# Antibody edits against a muconolactone isomerase domain-containing protein

The target is a muconolactone isomerase domain-containing protein from unclassified Chloroflexota.

Target sequence: MQFLVLTKAGTTNLPPQVMLQLVRQTFEMVLEKREPRIKQAFSFAGERAGAFIIEAGSAEELSDIVSNLPFSGVVDVSIHALTTTEQALKTIKNAEQRVAQMAPAMGR

Starting antibody Fv, numbered sequentially along each chain: VH: QVQLQQSDAELVKPGASVKISCKASGYSFNFKQIHWAKQKPEQGLEWIGYINTNLNYAKYNEKFKGKATLTADKSSSTAYMQLNSLTSEDSAVYFCKRWAFGHWGQGTTLTVSS VL: DIQMTQSPASLSVSVGETVTITCRASENIRELIAWYQQKQGKSPQLLVYANSYLADGVPSRFSGSGSGTQYSLKINSLQSEDFGSYYCQHLFRGPLTFGGGTRLEIK

Predicted starting complex, target first:
């Protein structure tokens, strides 16, 4: 199962040199493929933020991967489970069928 | 600026449970790890574990699995550690600390006596 | 999990001496190590972070160094206020374990 993990620079009292070291080591971890379950990583152009595509079998596994990032304690994190567009289409088609089976009063 | 305020000292009987609180102020509690450590008198620091407050994910030192339970309440910006089946070996000062280079709470002294 | 082996466990020294405390990590922690001082009855206080950066207000007689798996805290010209306990902690990846501690006593 794939997850989108967004990171943003948080408020911190760390000296800039330490913050840079944590960020550098996070980039090195990704580029050196020391955590192969991180499938892709992006930096946002013009923002102090990033995105990771992570493959994990559970919320616990994902949480462990994220918590092992060198900068995990100094960035704000949001996590989004992903589906494929094909699966999303199937879900929408099933929902359309259920709505169509309801009384005609809906949406009048 | 973040401050961590821990609950008051506890005097409890063997076999009981206790729940120690660690309230964060001055900061959003989201995406923060709160770490816990134990220190017996005249002894070193033992790392108990952390709670990731956004993921509701706790990781434990194997020594403390079953003894400690780490939880958090984001609405009150408070982390909790529950200690179960208390014995005299659990008498210690317990600290919370915010991630990595953050400040430490003032400590909570737990005394387990018969 | 990464294990931190700290030595010595205790040390009795005189004011003016130089002290070295070491921590060995079970794997490379890439200089993500902190050192703490704890006075009796108090919470630990940060001395050194990210291997070699002194925390604000820490005297320059303290220094951290090392790389890979081997790290040291050095106290030059020990002062009477330096007695207490010292701990290392790695900050590389969870769980973030402490060294066993070093009790520093003034002779």
């Amino acid at each position: 199962m794939q997850f989108l993990v967004l990171t943003k620079a948080g408020t911190t009292n760390l000296p800039p040199q330490v913050m840079l070291q944590l960020v550098r080591q996070t980039f090195e971890m990704v580029l050196e493929k020391r955590e192969p379950r991180i499938k892709q990583a992006f930096s946002f152009a013009g923002e102090r933020a990033g995105a990771f595509i992570i493959e994990a079998g559970s919320a616990e596994e994902l949480s462990d991967i994220v918590s092992n990032l060198p900068f995990s304690g100094v960035v704000d994190v949001s996590i989004h489970a992903l589906t494929t567009t094909e699966q999303a289409l199937k879900t929408i088609k099933n929902a359309e069928q259920r709505v169509a089976q309801m009384a005609p009063a809906m949406g009048r | 600026q973040v401050q961590l305020q821990q609950s008051d000292a506890e005097l409890v009987k063997p076999g009981a449970s206790v729940k120690i609180s660690c309230k964060a102020s001055g900061y959003s509690f989201n995406f923060k790890q709160i770490h816990w450590a134990k220190q017996k008198p005249e002894q070193g620091l033992e790392w108990i574990g952390y709670i990731n407050t956004n993921l509701n994910y706790a990781k434990y030192n194997e020594k403390f699995k079953g003894k400690a339970t780490l939880t958090a309440d984001k609405s009150s910006s408070t982390a909790y550690m529950q200690l179960n089946s208390l014995t005299s070996e659990d008498s210690a000062v317990y600290f919370c600390k915010r991630w990595a280079f953050g400040h430490w709470g003032q400590g909570t002294t737990l005394t387990v006596s018969s | 999990d990464i294990q931190m082996t700290q030595s010595p466990a205790s040390l009795s020294v005189s004011v003016g001496e130089t002290v070295t405390i070491t921590c060995r990590a079970s794997e490379n922690i890439r200089e993500l190590i902190a050192w703490y001082q704890q006075k009796q009855g108090k919470s630990p206080q940060l001395l050194v972070y990210a291997n070699s950066y002194l925390a604000d207000g820490v005297p320059s007689r303290f220094s951290g160094s090392g790389s890979g798996t081997q790290y040291s805290l050095k106290i030059n010209s020990l002062q009477s206020e330096d007695f207490g306990s010292y701990y290392c902690q790695h900050l590389f990846r969870g769980p973030l374990t402490f060294g066993g501690g070093t009790r520093l006593e003034i002779k």

All structures here are computed, and every effect comes from comparing predicted interfaces, not from measurement.

## The heavy-chain loops and their neighbours

The first design makes H:N54Q in CDR-H2, where H:Asn54 only grazes the target's Val77. (H: and L: mark the heavy and light chains; unprefixed residues are the target's.) After this edit, the binder is predicted to bind more tightly, and the design becomes the parent, the base for further edits. H:Gln54 hydrogen-bonds to the backbone of Val75 and Val77. Its extra methylene probably brings the amide within reach of this strand.

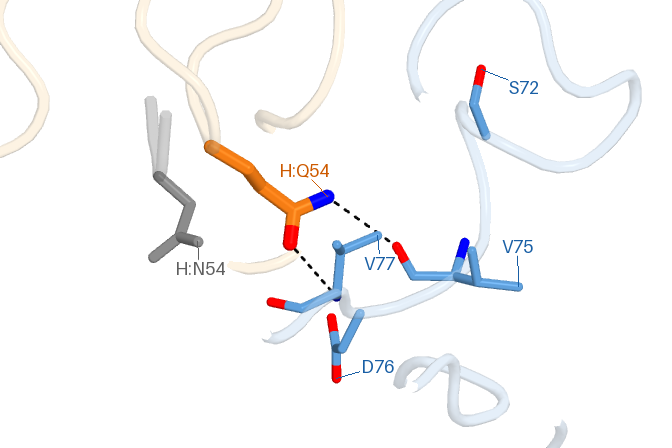
H:N54Q near Val75 and Val77, with the old side chain gray, the new one orange and target residues blue. Each close-up shows one of several predicted models, with close polar atoms joined by dashes; the text follows the consensus of the predictions, so the two can differ.

Next is H:F29Y in CDR-H1, where H:Phe29 has no stable target contact. Against the parent, it is predicted to leave binding essentially unchanged, so it is not kept. H:Tyr29 rests against Thr11 and H:Trp99 reaches Leu14, but H:Phe101 leaves Leu14 and L:Arg30 loses its salt bridge to Glu28. Gains and losses may cancel.

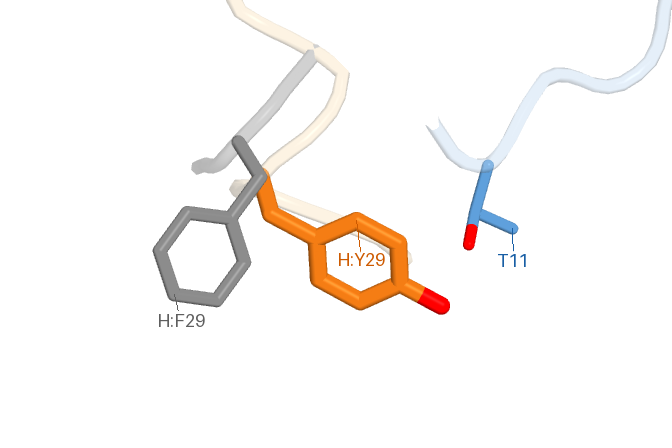
H:F29Y beside Thr11.

H:A100Y in CDR-H3 and L:G94A in CDR-L3 replace two small residues, neither in steady contact with the target. Binding rises, per the model, and both edits enter the parent. H:Tyr100 lies against Val18 and Leu22, while L:Ala94 makes no lasting contact. Covering these hydrophobic helix residues with a ring is a plausible explanation, though neither edit is tested alone.

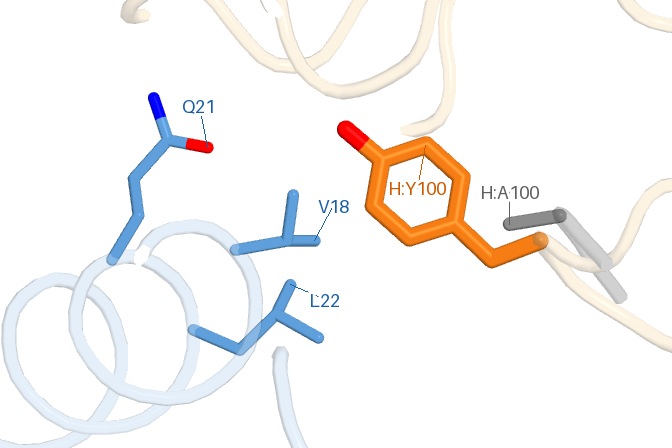
H:A100Y with Val18, Gln21 and Leu22.

H:K59Y changes a CDR-H2 lysine that forms a salt bridge with Asp64. It leaves the binder much weaker in the prediction and is discarded. The model cannot place the antibody reliably, so no new contacts can be read. A neutral ring cannot replace the charge pair, which may help anchor the loop.

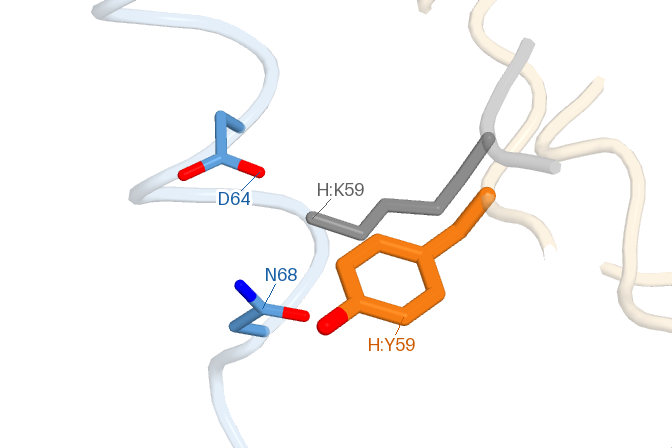
H:K59Y near Asp64 and Asn68.

H:Q33F replaces a CDR-H1 glutamine that hydrogen-bonds to Ser72. In the model, it appears to boost binding, and it joins the parent. H:Phe33 spreads over Ser67, Ser72 and Gly73, although H:Asn30 lets go of Thr11 and H:Phe101 of Thr12. Serine and glycine leave the target's backbone accessible, and a flat ring laid over them seems worth more than the lost contacts.

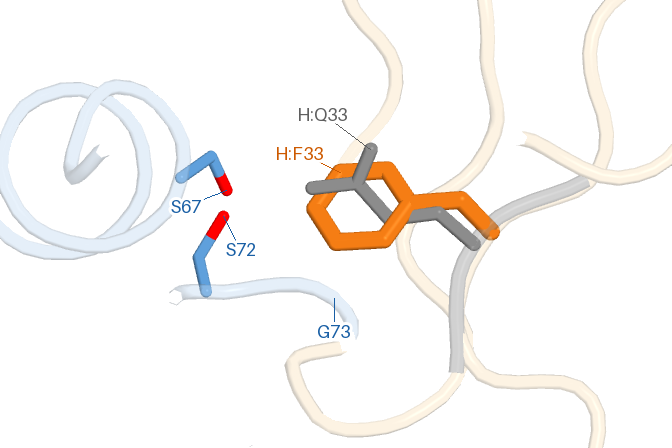
H:Q33F with Ser67, Ser72 and Gly73.

The next design combines H:F33G, H:L55M, H:Y100S and L:Y53R. In the parent, H:Phe33 covers Ser67, Ser72 and Gly73, H:Leu55 touches Ser63 and Val66, H:Tyr100 meets Leu14 and Leu22, and L:Tyr53 meets Gln17 and Val18. This variant is expected to bind far less avidly than the parent and is dropped. No dependable binding arrangement emerges. Removing three aromatic rings probably strips away too much packing, but no single edit can be blamed.

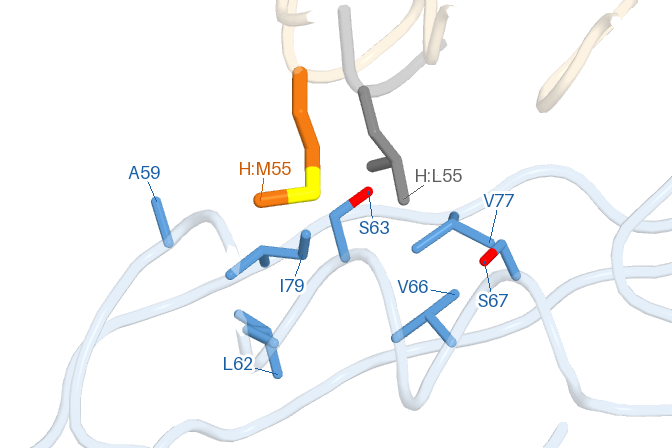
H:L55M among Ser63, Val66, Val77 and Ile79.

## The light chain's CDR-L3

L:L91H changes a leucine with no persistent target contact. After this edit, the binder is expected to bind as before, and the parent stays. L:His91 also sits clear of the target, and a new contact between H:Trp99 and Val74 brings no evident benefit.

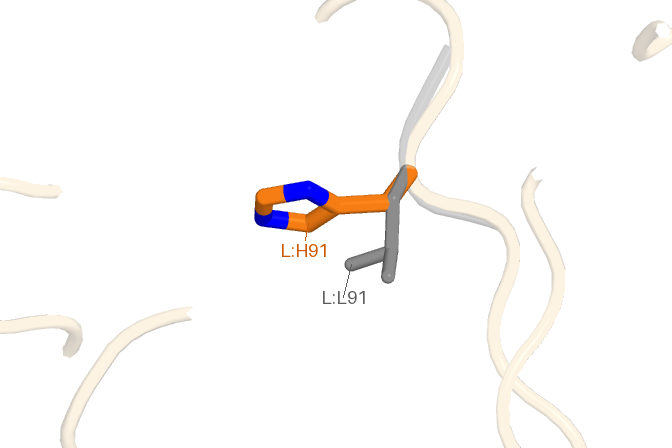
L:L91H, with no target residue close enough to draw.

L:R93K swaps one positive side chain for another, starting from an arginine that does not engage the target. It is predicted to make no real difference and is not kept. L:Lys93 finds no partner either, so the target presumably sees little change.

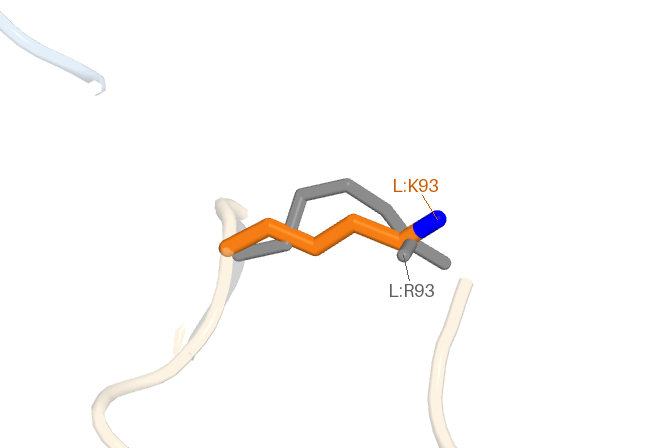
L:R93K, with no target residue near enough to show.

L:L91A shortens the non-contacting L:Leu91. Binding holds steady, per the model, and the leucine is retained. L:Ala91 makes no stable contact. With leucine, histidine and alanine performing alike, this position seems to contribute little in this parent.

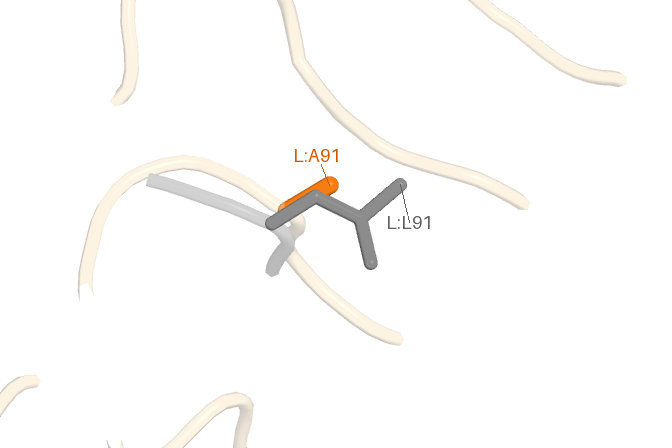
L:L91A, with no target residue in drawing range.

## Around the target's Ser67 and Val77

H:F33Y and H:Q54K come together, altering the ring over Ser67, Ser72 and Gly73 and the amide bonded to Val75 and Val77. The pair leaves a much weaker predicted binder and is discarded. H:Tyr33 keeps only Ser67, and H:Lys54 bonds only to the Val77 backbone. H:Asn52 also loses its hydrogen bond to Ser67, and H:Leu55 leaves Ser63 and Val66. The added hydroxyl may crowd the site, and lysine cannot both donate and accept hydrogen bonds as an amide does. Either could contribute.

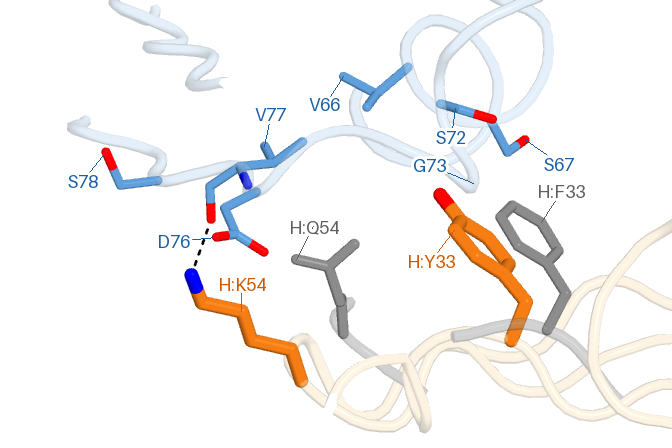
H:F33Y and H:Q54K near Ser67, Ser72, Gly73 and Val77.

H:F33L puts a branched aliphatic side chain in place of the ring covering Ser67, Ser72 and Gly73. In the model, it appears to compromise binding, so H:Phe33 stays. H:Leu33 reaches only Gly73, and new contacts elsewhere, including H:Trp99 with Pro70, do not compensate. Hydrophobicity alone seems insufficient without the ring's broad face.

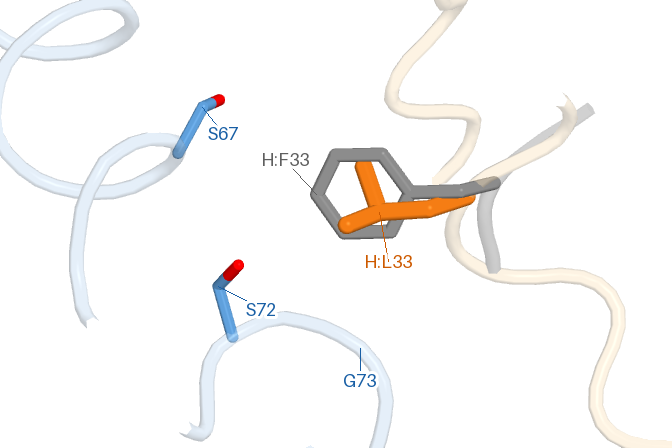
H:F33L with Ser67, Ser72 and Gly73.

H:F33I and H:Y50T replace that same ring and a CDR-H2 tyrosine that also leans on Ser67. This variant is predicted to bind much less avidly than the parent and is set aside. H:Ile33 touches only Gly73, H:Thr50 has no steady contact, and H:Tyr57 loses Glu60. Taking both rings off Ser67 probably matters, though their shares cannot be separated.

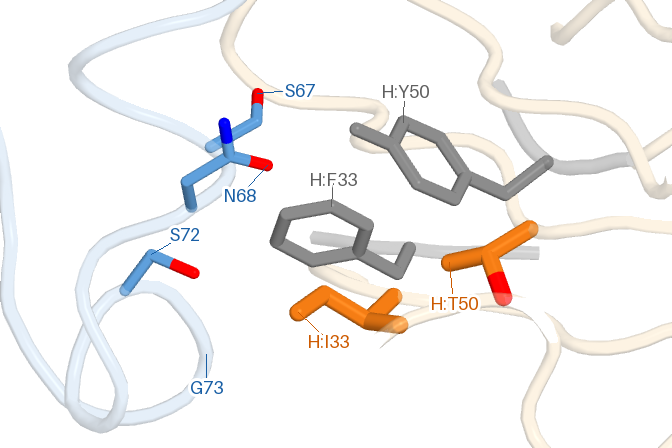
H:F33I and H:Y50T near Ser67, Asn68, Ser72 and Gly73.

H:Q54Y replaces the glutamine bonded to the Val75 and Val77 backbone. After this edit, the binder is predicted to bind more loosely, and the parent is unchanged. H:Tyr54 makes no stable contact, although H:Lys32 picks up a hydrogen bond to the Val75 backbone. The strand seems to favor a flexible amide of the right length over a rigid ring.

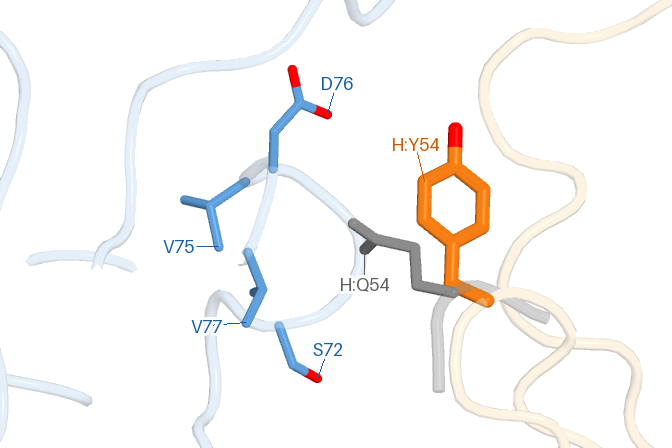
H:Q54Y beside Val75, Asp76 and Val77.

## Across the two variable domains

L:F92Q changes a CDR-L3 phenylalanine that just brushes Arg34. Against the parent, it is predicted to leave an equally good binder, and it is not adopted. L:Gln92 has similarly faint contact with Arg34. L:Arg30 loses its salt bridge to Glu28 at no clear cost, suggesting that this charge pair adds little.

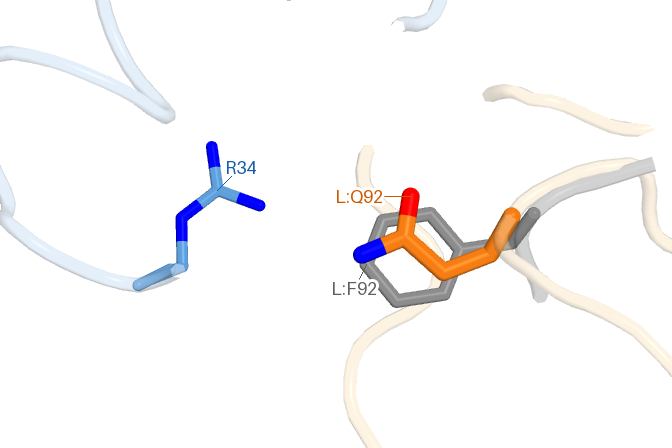
L:F92Q near Arg34.

H:L55Y enlarges the CDR-H2 leucine that sits against Ser63 and Val66. Binding drops sharply, per the model, so the leucine remains. H:Tyr55 contacts Val66 and Ile79 but not Ser63. Next door, H:Gln54 loses its hydrogen bond to Val75, while H:Lys32 gains one there. The ring may be too bulky to fit between helix and strand without shifting its neighbour.

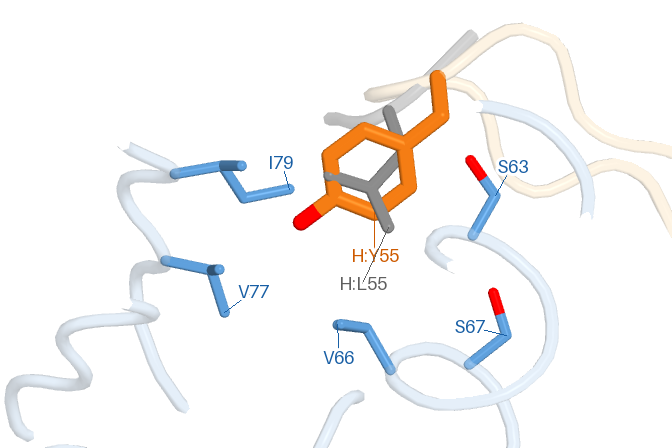
H:L55Y among Ser63, Val66, Val77 and Ile79.

H:F33N puts a small polar amide where the ring spans Ser67, Ser72 and Gly73. It leaves the binder far weaker in the prediction and is dropped. H:Asn33 touches only Gly73, and H:Tyr57 loses Glu60, despite a new hydrogen bond from H:Tyr50 to the Ser67 backbone. Asparagine offers neither phenylalanine's coverage nor leucine's nonpolar surface, which may explain why it fares worse than both.

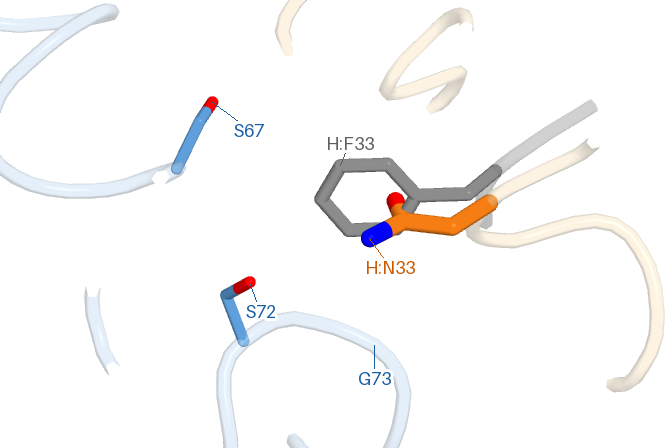
H:F33N with Ser67, Ser72 and Gly73.

Another design combines H:F29E, L:R30Y, L:L91H and L:P95R. Of the old residues, only L:Arg30 in CDR-L1 steadily engages the target: its backbone bonds to Gln25, and it pairs with Glu28 and Glu32 but also presses against the like-charged Arg34. In the model, the combination appears to boost binding, and all four edits enter the parent.

H:Glu29 forms a backbone-to-backbone hydrogen bond with Thr11, bonds to Thr12 and nestles against Thr12 and Leu14. Its neighbour H:Ser28 gains hydrogen bonds to Thr11. L:Tyr30 rests on Gln25, L:His91 grazes Leu22, and L:Arg95 has no steady contact, while L:Ala50 and L:Tyr53 lose Val18. Securing the Thr11 loop and relieving repulsion from Arg34 are both plausible causes. Only L:L91H has been tried alone, with no clear effect.

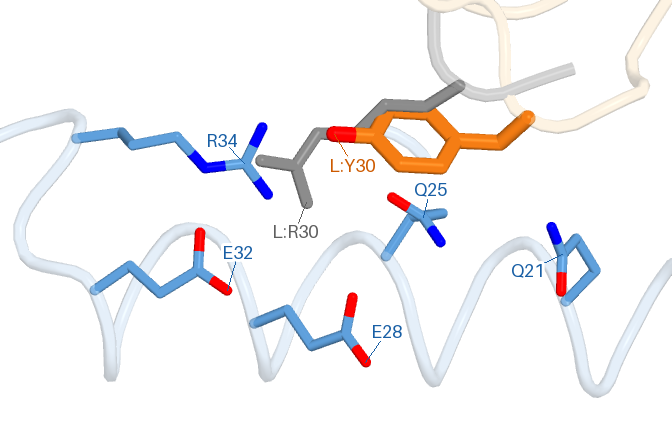
L:R30Y near Gln25, Glu28, Glu32 and Arg34.

H:E29L, H:Y57R, H:R98S and L:Y53M are then made together. In the parent, H:Glu29 grips the Thr11 loop, H:Tyr57 lies along the helix from Glu60 to Ser67 and bonds to Asp64, H:Arg98 bonds to Asn13, and L:Tyr53 touches Gln17. This variant is expected to bind far less avidly and is discarded.

H:Leu29 contacts Thr11, Thr12 and Val74 without hydrogen bonds. H:Arg57 gains a salt bridge to Glu60 but gives up Asp64 and Ser67. H:Ser98 loses Asn13, and L:Met53 scarcely reaches Gln17. H:Tyr27 and H:Ser28 also loosen their hold on the loop. The lost hydrogen bonds probably outweigh the new charge pair, though the edits are not tested separately.

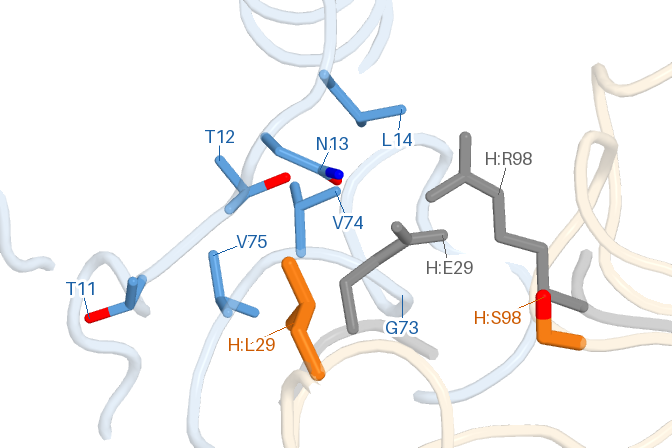
H:E29L and H:R98S near Thr11, Thr12, Asn13 and Leu14.

## What the target wants from a binder

The best design carries H:F29E, H:Q33F, H:N54Q, H:A100Y, L:R30Y, L:L91H, L:G94A and L:P95R. It is predicted to bind far better than the starting antibody, with a confidently modelled interface.

Its sequence: VH: QVQLQQSDAELVKPGASVKISCKASGYSENFKFIHWAKQKPEQGLEWIGYINTQLNYAKYNEKFKGKATLTADKSSSTAYMQLNSLTSEDSAVYFCKRWYFGHWGQGTTLTVSS VL: DIQMTQSPASLSVSVGETVTITCRASENIYELIAWYQQKQGKSPQLLVYANSYLADGVPSRFSGSGSGTQYSLKINSLQSEDFGSYYCQHHFRARLTFGGGTRLEIK

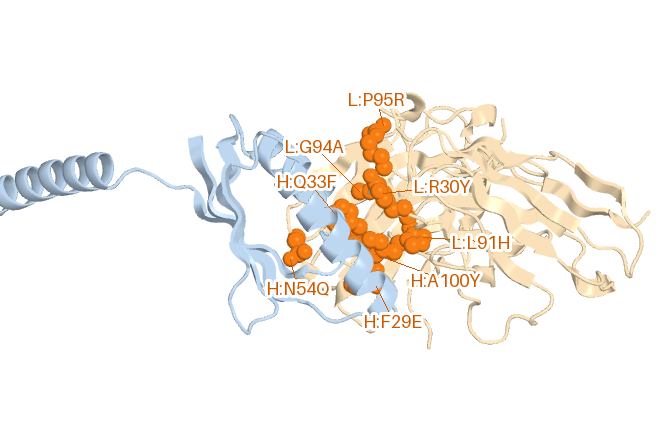
The whole final complex, with the target pale blue, the binder pale orange and side chains that differ from the start as orange spheres.

The predictions favor an interface carried mainly by the heavy chain. Single edits support four choices: a flat phenylalanine at H:33 over Ser67, Ser72 and Gly73; a glutamine at H:54 reaching the Val75 and Val77 backbone; a compact leucine at H:55 against Ser63 and Val66; and a positive lysine at H:59 opposite Asp64.

Combined edits suggest, less directly, keeping tyrosines at H:50 and H:57 along the Ser67 helix and at H:100 against Leu14 and Leu22. They also point to hydrogen-bonding partners for Thr11 to Asn13, supplied by H:Ser28, H:Glu29 and H:Arg98, and possibly an uncharged residue at L:30. Substitutions at L:91 to L:93 make little predicted difference on their own.

The predictions argue against shrinking the ring at H:33, putting tyrosine at H:54 or H:55, giving up the salt bridge to Asp64, or removing several contacting aromatic rings at once.